User: The target is a DUF5069 domain-containing protein from Verrucomicrobiota.

Target sequence: MPSVPGLRSAREKVGRLVYFGRMLDKVRLHARGLLPPDFVTNLGYGVPRSLDGRCCTFLGVRYEALVARVLQGGSDEEILAWAHANGTPRSDADCELFNAFMSKRGWRDDGSETLRRRIVEFGLTGKPIDTYFDLFDYDEGRAS

Starting minibinder: GDEEEAQELIEEAEEIIIELAEAKDSGDEEKMEELMERFEEFKERYEEASERFRENPELTGAANELAFLFEIAARLAR

Structure prediction before any mutation:
Amino acid sequence: MPSVPGLRSAREKVGRLVYFGRMLDKVRLHARGLLPPDFVTNLGYGVPRSLDGRCCTFLGVRYEALVARVLQGGSDEEILAWAHANGTPRSDADCELFNAFMSKRGWRDDGSETLRRRIVEFGLTGKPIDTYFDLFDYDEGRAS
Amino acid sequence: GDEEEAQELIEEAEEIIIELAEAKDSGDEEKMEELMERFEEFKERYEEASERFRENPELTGAANELAFLFEIAARLAR
Repeated sequence: MPSVPGLRSAREKVGRLVYFGRMLDKVRLHARGLLPPDFVTNLGYGVPRSLDGRCCTFLGVRYEALVARVLQGGSDEEILAWAHANGTPRSDADCELFNAFMSKRGWRDDGSETLRRRIVEFGLTGKPIDTYFDLFDYDEGRAS
Repeated sequence: GDEEEAQELIEEAEEIIIELAEAKDSGDEEKMEELMERFEEFKERYEEASERFRENPELTGAANELAFLFEIAARLAR
């Protein structure tokens, strides 16, 4: 699948957190009608085990409240600060655990079977994909 | 036309979402009641137009955007 302008890698950090920036990109793109349909099913409302859902649960904010905040504009850092102020305070150690979980999601865990099916569905059999973050990089053209 | 109508609904949905979130945060019950009426009017407009938008290939993006915004607004309204 071709790259999506404005959608950053899940590995990129905002502050101390992987994934958060990508989640914001998806909201911004979708609110402008620019998010491809394949990504719509993974948005964070109603799917608590999605990466969006897990990120929101970690921060202690509802996905729809995050969307409302993103629609008001502002920088990634301002929105993250809002999330900390309106959600659960998180230490450096908490963020380290979150980052480890997110970046290894799909590797020898309860997400692995679904990841394996997605690799086949995306035509990526044979690629060195062990995690969902790997899957995104290959699917979106950041890796080959 | 349909393109202008879709954009108007998108702008309305975004405004409703922002105001619902602010009213919930502040506990402003009078404002919430006003917004619920506004949301119901928006919902009727959206439901009337949504099939036309989904069947028009030039409006696929707008239709997807509206479906997303409608769901967010509905969750805030609950």

Expert: Both the structures and the effects on binding discussed here are computed, with no experimental test behind them.

User: The first variant combines E22I, F68L and R75F. Binder E22 grazes target Q72, F68 sits among target H30, L43, Y45, Y63 and V67, and R75 lies against target Y45 and E64. What happens?

Expert: The predicted effect is strongly negative, so the starting design remains the current lead. No reliable binding arrangement emerges. Leucine may underfill the ring's largely hydrophobic site, and phenylalanine lacks arginine's charge beside target E64, but the changes cannot be judged separately.

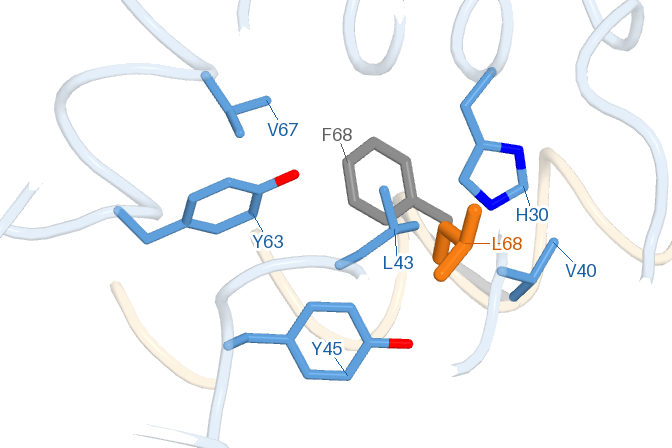
F68L overlaid on the earlier pose near target H30, L43, Y45, Y63 and V67, with the old side chain gray, the new one orange and target residues blue. The close-ups each come from a single predicted structure, whose polar contacts are dashed; the description keeps to bonds found in a majority of the models.

User: What about L76I, in the binder's third helix, where leucine touches target E64?

Expert: Predicted binding is stronger, and this becomes the current lead. Isoleucine touches the same glutamate, so the contacts offer no clear explanation.

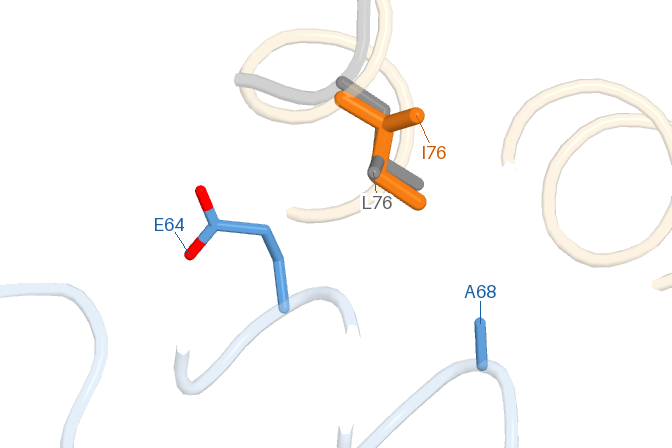
L76I beside target E64 and A68.

User: And R75G? In the current lead, this arginine rests against target Y45 and E64 and hydrogen-bonds to the backbone of Y45, while its own backbone bonds to target R62.

Expert: Predicted affinity is far lower, and the complex has no dependable pose. Glycine probably costs both the side-chain interactions and some helix stability. R75 stays.

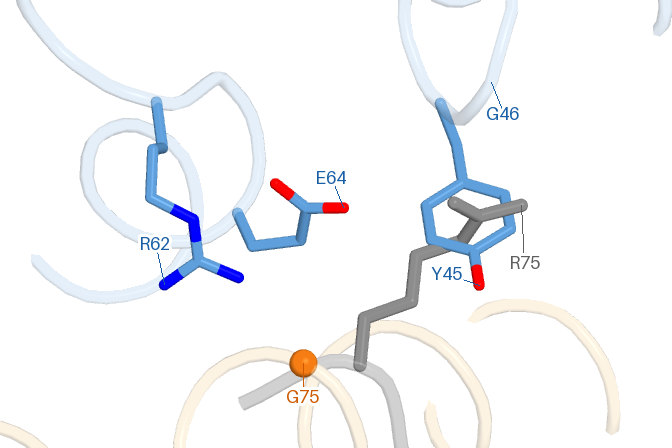
R75G near target Y45, G46, R62 and E64.

User: Binder E71 leans on target Y45. How does E71K fare?

Expert: It is expected to reduce affinity and is dropped. Lysine still reaches Y45, so the reversed charge may matter, perhaps because target R62 and binder R75 are both positive, though no contact demonstrates this.

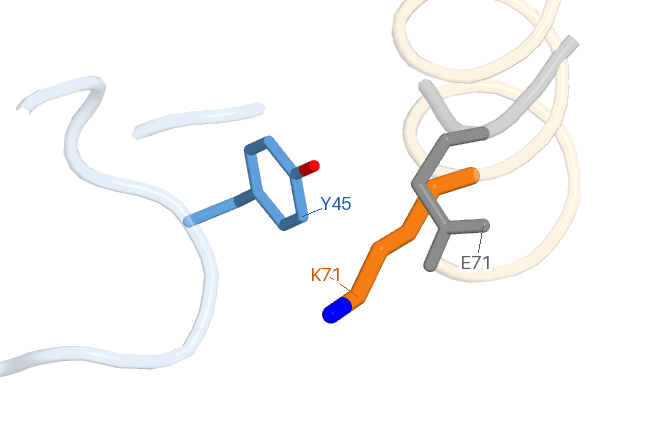
E71K beside target Y45.

User: Next come E14D, L69Q and I72R together. Binder E14 contacts target L71, L69 only brushes it, and I72 nestles among target Y45, Y63, E64 and V67.

Expert: This combination is predicted to be severely damaging, and it is set aside. The binder finds no convincing placement. Forcing a long, charged arginine into a mostly hydrophobic site is a plausible cause, although the other changes may contribute.

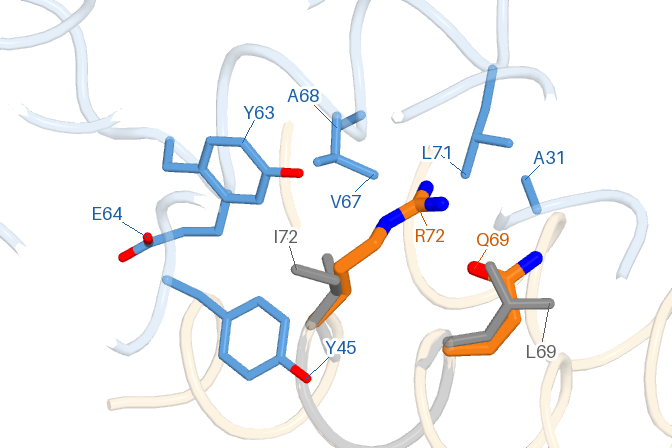
I72R and L69Q overlaid on the earlier pose, near target A31, Y45, Y63, E64, V67 and L71.

User: What does E65Q do? This glutamate on the binder's third helix lies against target A31 and R32.

Expert: It is expected to enhance affinity greatly, making it the current lead. Glutamine keeps those contacts and adds a hydrogen bond to the backbone of target A31. Its amide can donate a hydrogen to a backbone carbonyl, which a charged glutamate cannot, and that probably suits the end of this target helix.

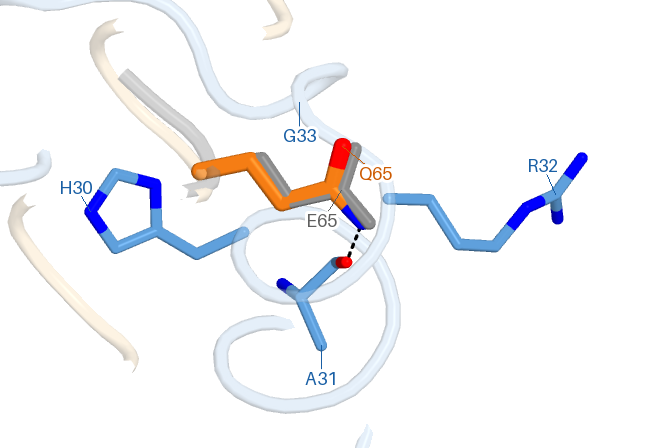
E65Q beside target H30, A31, R32 and G33.

User: Now take N64T, Q65N and I72V. Binder N64 skims target H30, Q65 bonds to target A31 and touches R32, and I72 meets target Y45, Y63, E64 and V67.

Expert: Predicted binding is much weaker, so none is kept. T64 contacts target H30 and V40, and N65 bonds to the backbones of H30 and A31 but leaves R32. V72 loses both target tyrosines, while binder F68 trades target A31 for Y63. The shorter side chains may fit less snugly despite the added hydrogen bonding, but no single change can be blamed.

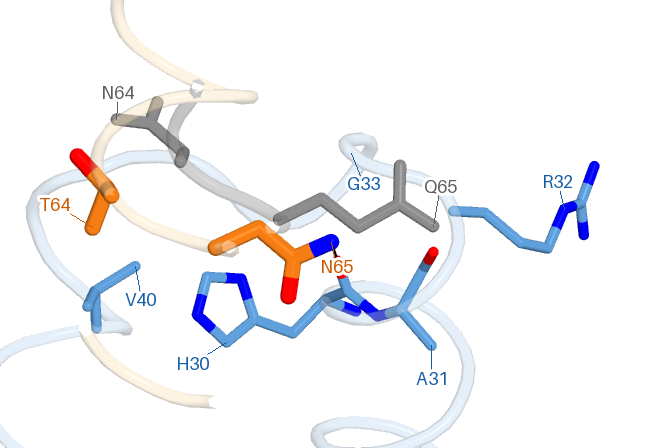
Q65N and N64T near target H30, A31, R32, G33 and V40.

User: Binder K24, in the first helix, sits near target R62, another positive charge. What about K24A?

Expert: The predicted effect is sharply negative, and lysine stays. Alanine makes no lasting target contact. Removing a like charge would ordinarily help, so the contacts do not explain this result.

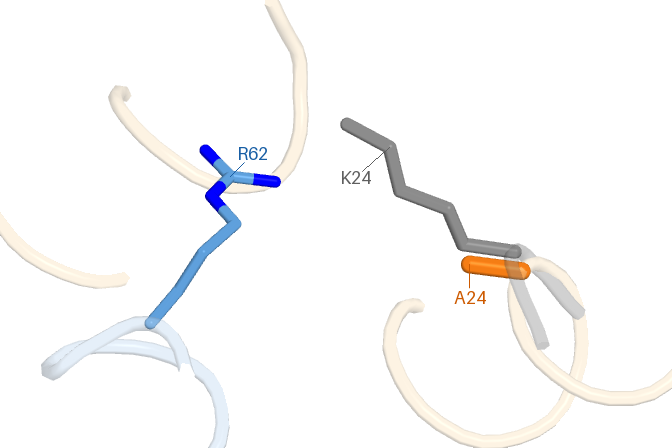
K24A near target R62.

User: How about F68Y, I72L and I76M? Binder F68 touches target H30, A31, L43, Y45 and V67; I72 touches target Y45, Y63, E64 and V67; and I76 touches that same E64.

Expert: Predicted affinity falls steeply, with no trustworthy pose, and the current lead holds. These changes look conservative, but an added hydroxyl and altered branching may together spoil a close fit along the helix face.

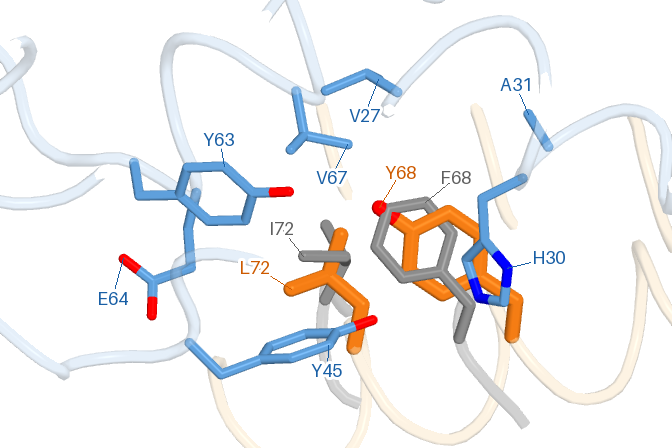
F68Y and I72L near target V27, H30, A31, Y45, Y63, E64 and V67.

User: Consider E14K, D25E and I76L. Binder E14 rests on target L71, D25 has no consistent partner, and I76 meets target E64.

Expert: The set is predicted to be advantageous, and all of it enters the current lead. K14 lightly touches target A31 and L71, E25 just reaches target W82 and N86, and the restored L76 still meets target E64. Longer side chains in the first helix may extend the interface, though none is tested alone.

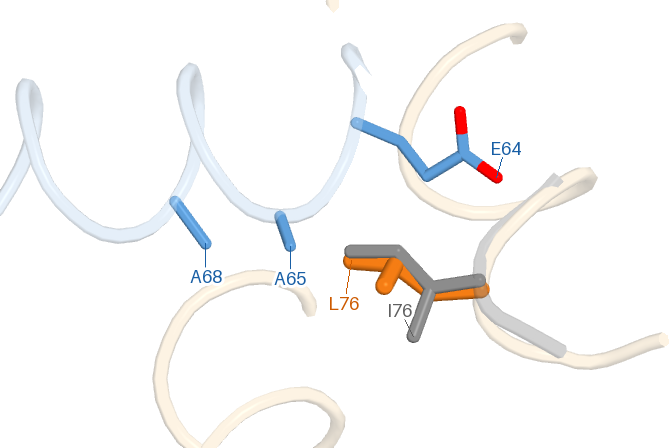
I76L beside target E64, A65 and A68.

User: What happens with N64L alone, where the binder's asparagine makes only glancing contact with target H30?

Expert: It is predicted to be tolerated, with affinity about unchanged, and is not adopted. L64 touches target P37 and bonds through its backbone to H30. Binder K14 and Q65 gain hydrogen bonds to the target backbone at A31 and H30, respectively. However, Q65 loses packing against target A31 and R32, and F68 against A31, so gains and losses may cancel.

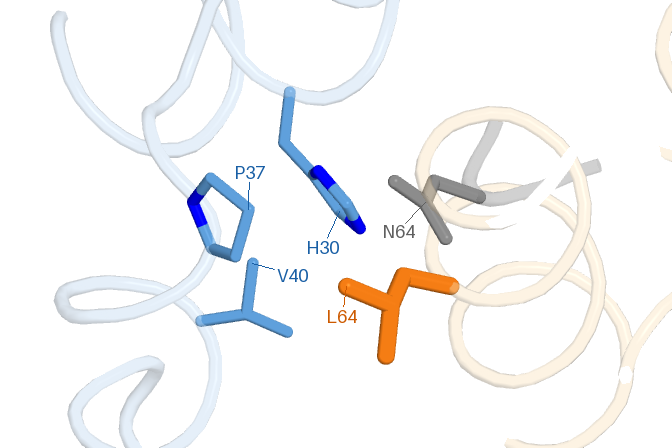
N64L near target H30, P37 and V40.

User: Back at binder E71, which contacts target Y45, what does E71M do?

Expert: Predicted binding is weaker, so glutamate remains. Methionine still touches Y45, as lysine does. Since both a positive and a neutral replacement fare worse, the negative charge may be useful here, though the contacts do not show how.

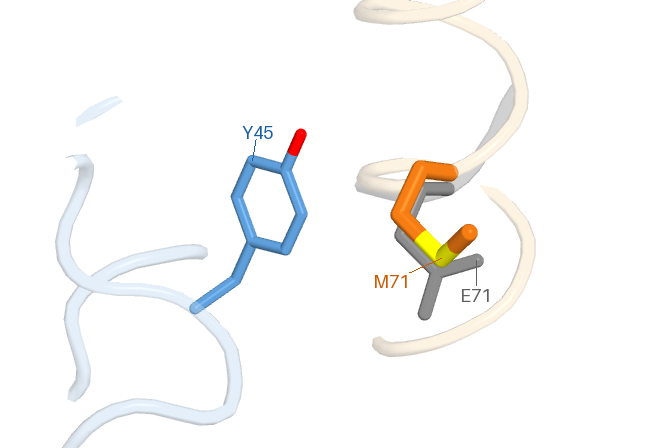
E71M beside target Y45.

User: And E22L, where the binder's glutamate just brushes target Q72?

Expert: The predicted effect is positive, and this becomes the current lead. Leucine also only brushes Q72, while binder Q65 picks up contact with target G33. A subtle shift in seating may be responsible, but the local contacts explain little.

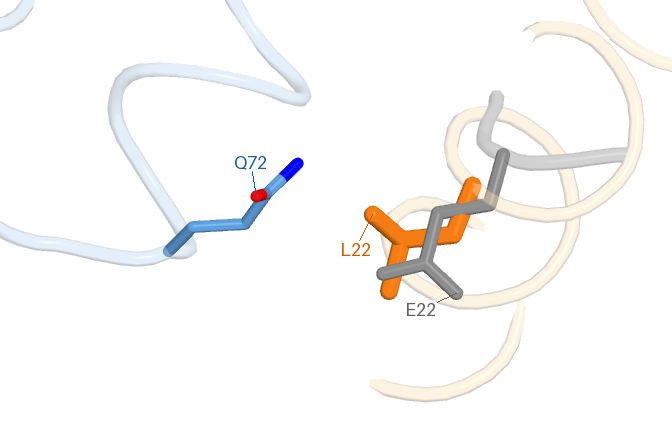
E22L near target Q72.

User: Binder I18, also in the first helix, lies against target L71 and Q72. How does I18G do?

Expert: Predicted affinity is lower, and isoleucine is retained. Glycine has no persistent target contact, and binder Q65 loses target G33. The likely costs are lost hydrophobic packing and a more flexible helix.

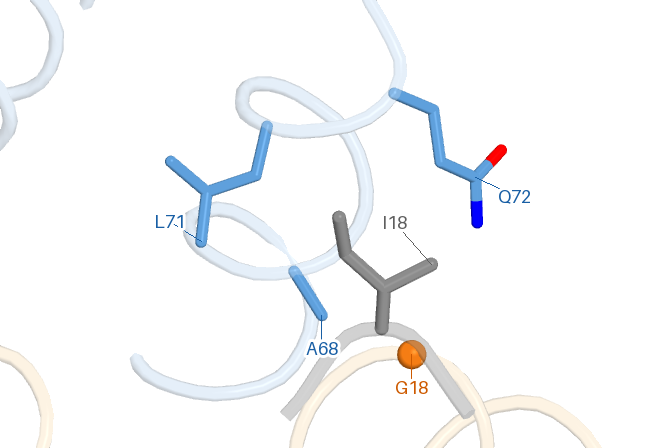
I18G near target A68, L71 and Q72.

User: Suppose N64L comes with A67D and R78Q. Binder N64 now bonds through its backbone to target H30, while A67 and R78 have no regular target partners.

Expert: Together they are expected to enhance affinity, and the current lead takes them all. L64 keeps the backbone bond and contacts target P37 and V40, while binder F68 loses target Y45. D67 and Q78 form no stable contacts. Because N64L alone is neutral in an earlier background, the gain may involve the binder's more negative charge or the combination itself.

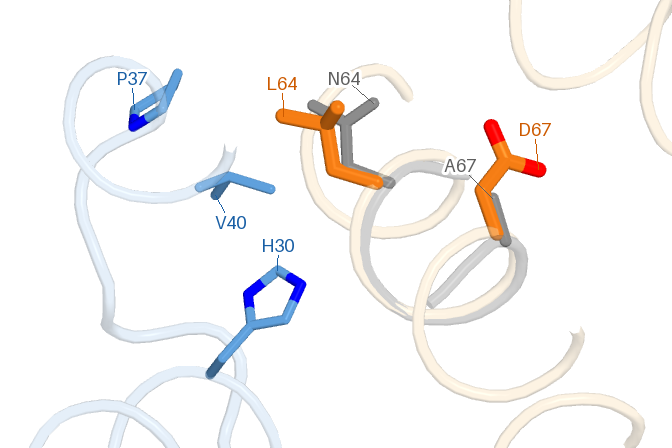
N64L and A67D near target H30, P37 and V40.

User: Binder K14 now touches target A31 and hydrogen-bonds to its backbone. What about K14I?

Expert: The change is predicted to be highly damaging, so lysine stays. No credible pose remains. Isoleucine cannot make that side-chain bond, but neither does the original glutamate, which permits a pose in earlier designs. Isoleucine's branched, nonpolar shape may therefore also fit poorly here.

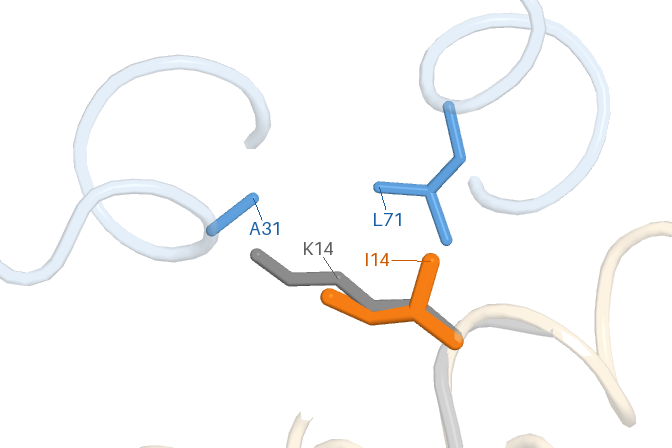
K14I overlaid on the earlier pose, near target A31 and L71.

User: What follows from A21G, E25A and F68L? Binder A21 grazes target A68, E25 hydrogen-bonds to target W82, and F68 sits among target H30, L43, Y63 and V67.

Expert: Predicted binding is far weaker, and the variant is discarded. The binder adopts a different pose, with L68 against target P89 and S91. G21 skims target R69 and E78, and A25 skims target Q72, G73, G74 and E78. Losing the ring and the hydrogen bond together may leave too little to hold the original arrangement.

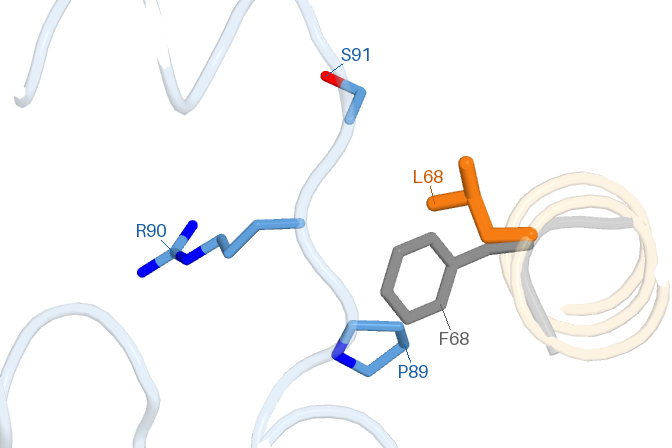
F68L with the old binder overlaid on the new pose, near target P89, R90 and S91.

User: And K14E, A21D and F68V? Binder K14 bonds to target A31, A21 lightly touches target A68, and F68 contacts target H30, L43, Y63 and V67.

Expert: They are expected to reduce affinity drastically, leaving the current lead in place. The pose becomes uncertain. Valine probably leaves much of the ring's space empty, while the acidic changes remove a hydrogen-bond donor and put charge near a nonpolar residue. Their separate effects are unknown.

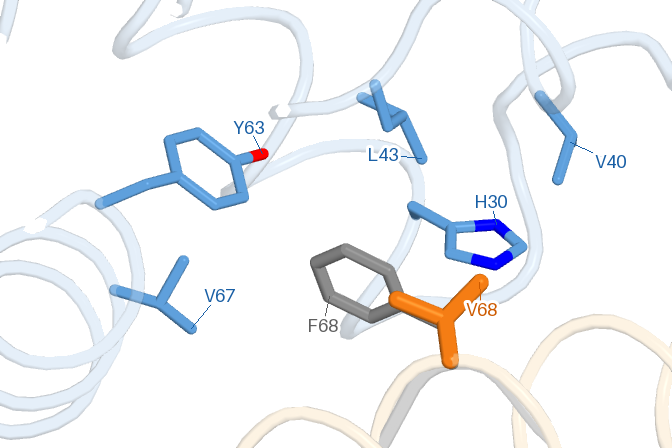
F68V overlaid on the earlier pose, near target H30, V40, L43, Y63 and V67.

User: How does L76I fare in the current lead, where binder L76 still touches target E64?

Expert: Predicted affinity is essentially unchanged, so leucine stays. Isoleucine keeps the same contact. Its earlier advantage apparently depends on the surrounding sequence.

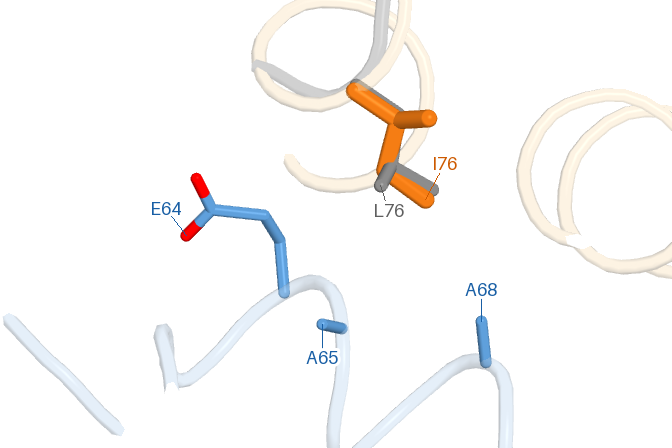
L76I beside target E64, A65 and A68.

User: Which design is best overall, and what does this target want from a binder?

Expert: The best carries E14K, E22L, D25E, N64L, E65Q, A67D and R78Q. Its predicted binding is much stronger than the starting design's, and its interface is modelled with confidence.

Final sequence: GDEEEAQELIEEAKEIIIELALAKESGDEEKMEELMERFEEFKERYEEASERFRENPELTGAALQLDFLFEIAARLAQ

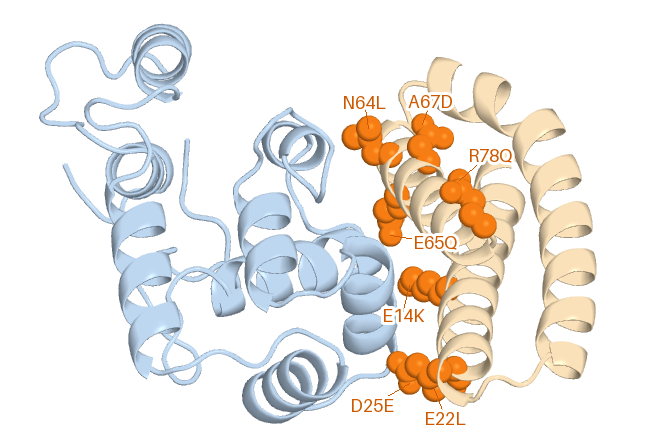
The final complex, with the target pale blue, the binder pale orange and side chains that differ from the start as orange spheres.

The predictions favor a hydrophobic center on the binder's third helix: aromatic F68 against target H30, L43, Y63 and V67, and branched I72 against target Y63, E64 and V67. Every variant replacing either fares much worse, although each includes other changes. Binder L64 extends this surface to target P37 and V40. From the first helix, binder I17 and I18 cover target L71, with direct evidence for keeping bulk at position 18.

Around that center, they favor long polar side chains. Binder Q65, the clearest single gain, bonds to the target backbone at H30 and A31, K14 bonds to target A31, and E25 to target W82. Binder R75 is preferred beside target E64, and position 76 accepts leucine or isoleucine. Binder K24, E71 and L22 are also favored, for less obvious reasons.

The predictions argue against glycine at binder positions 18 and 75, isoleucine at 14, alanine at 24, and lysine or methionine at 71, and more tentatively against shrinking or adding polarity to the hydrophobic center.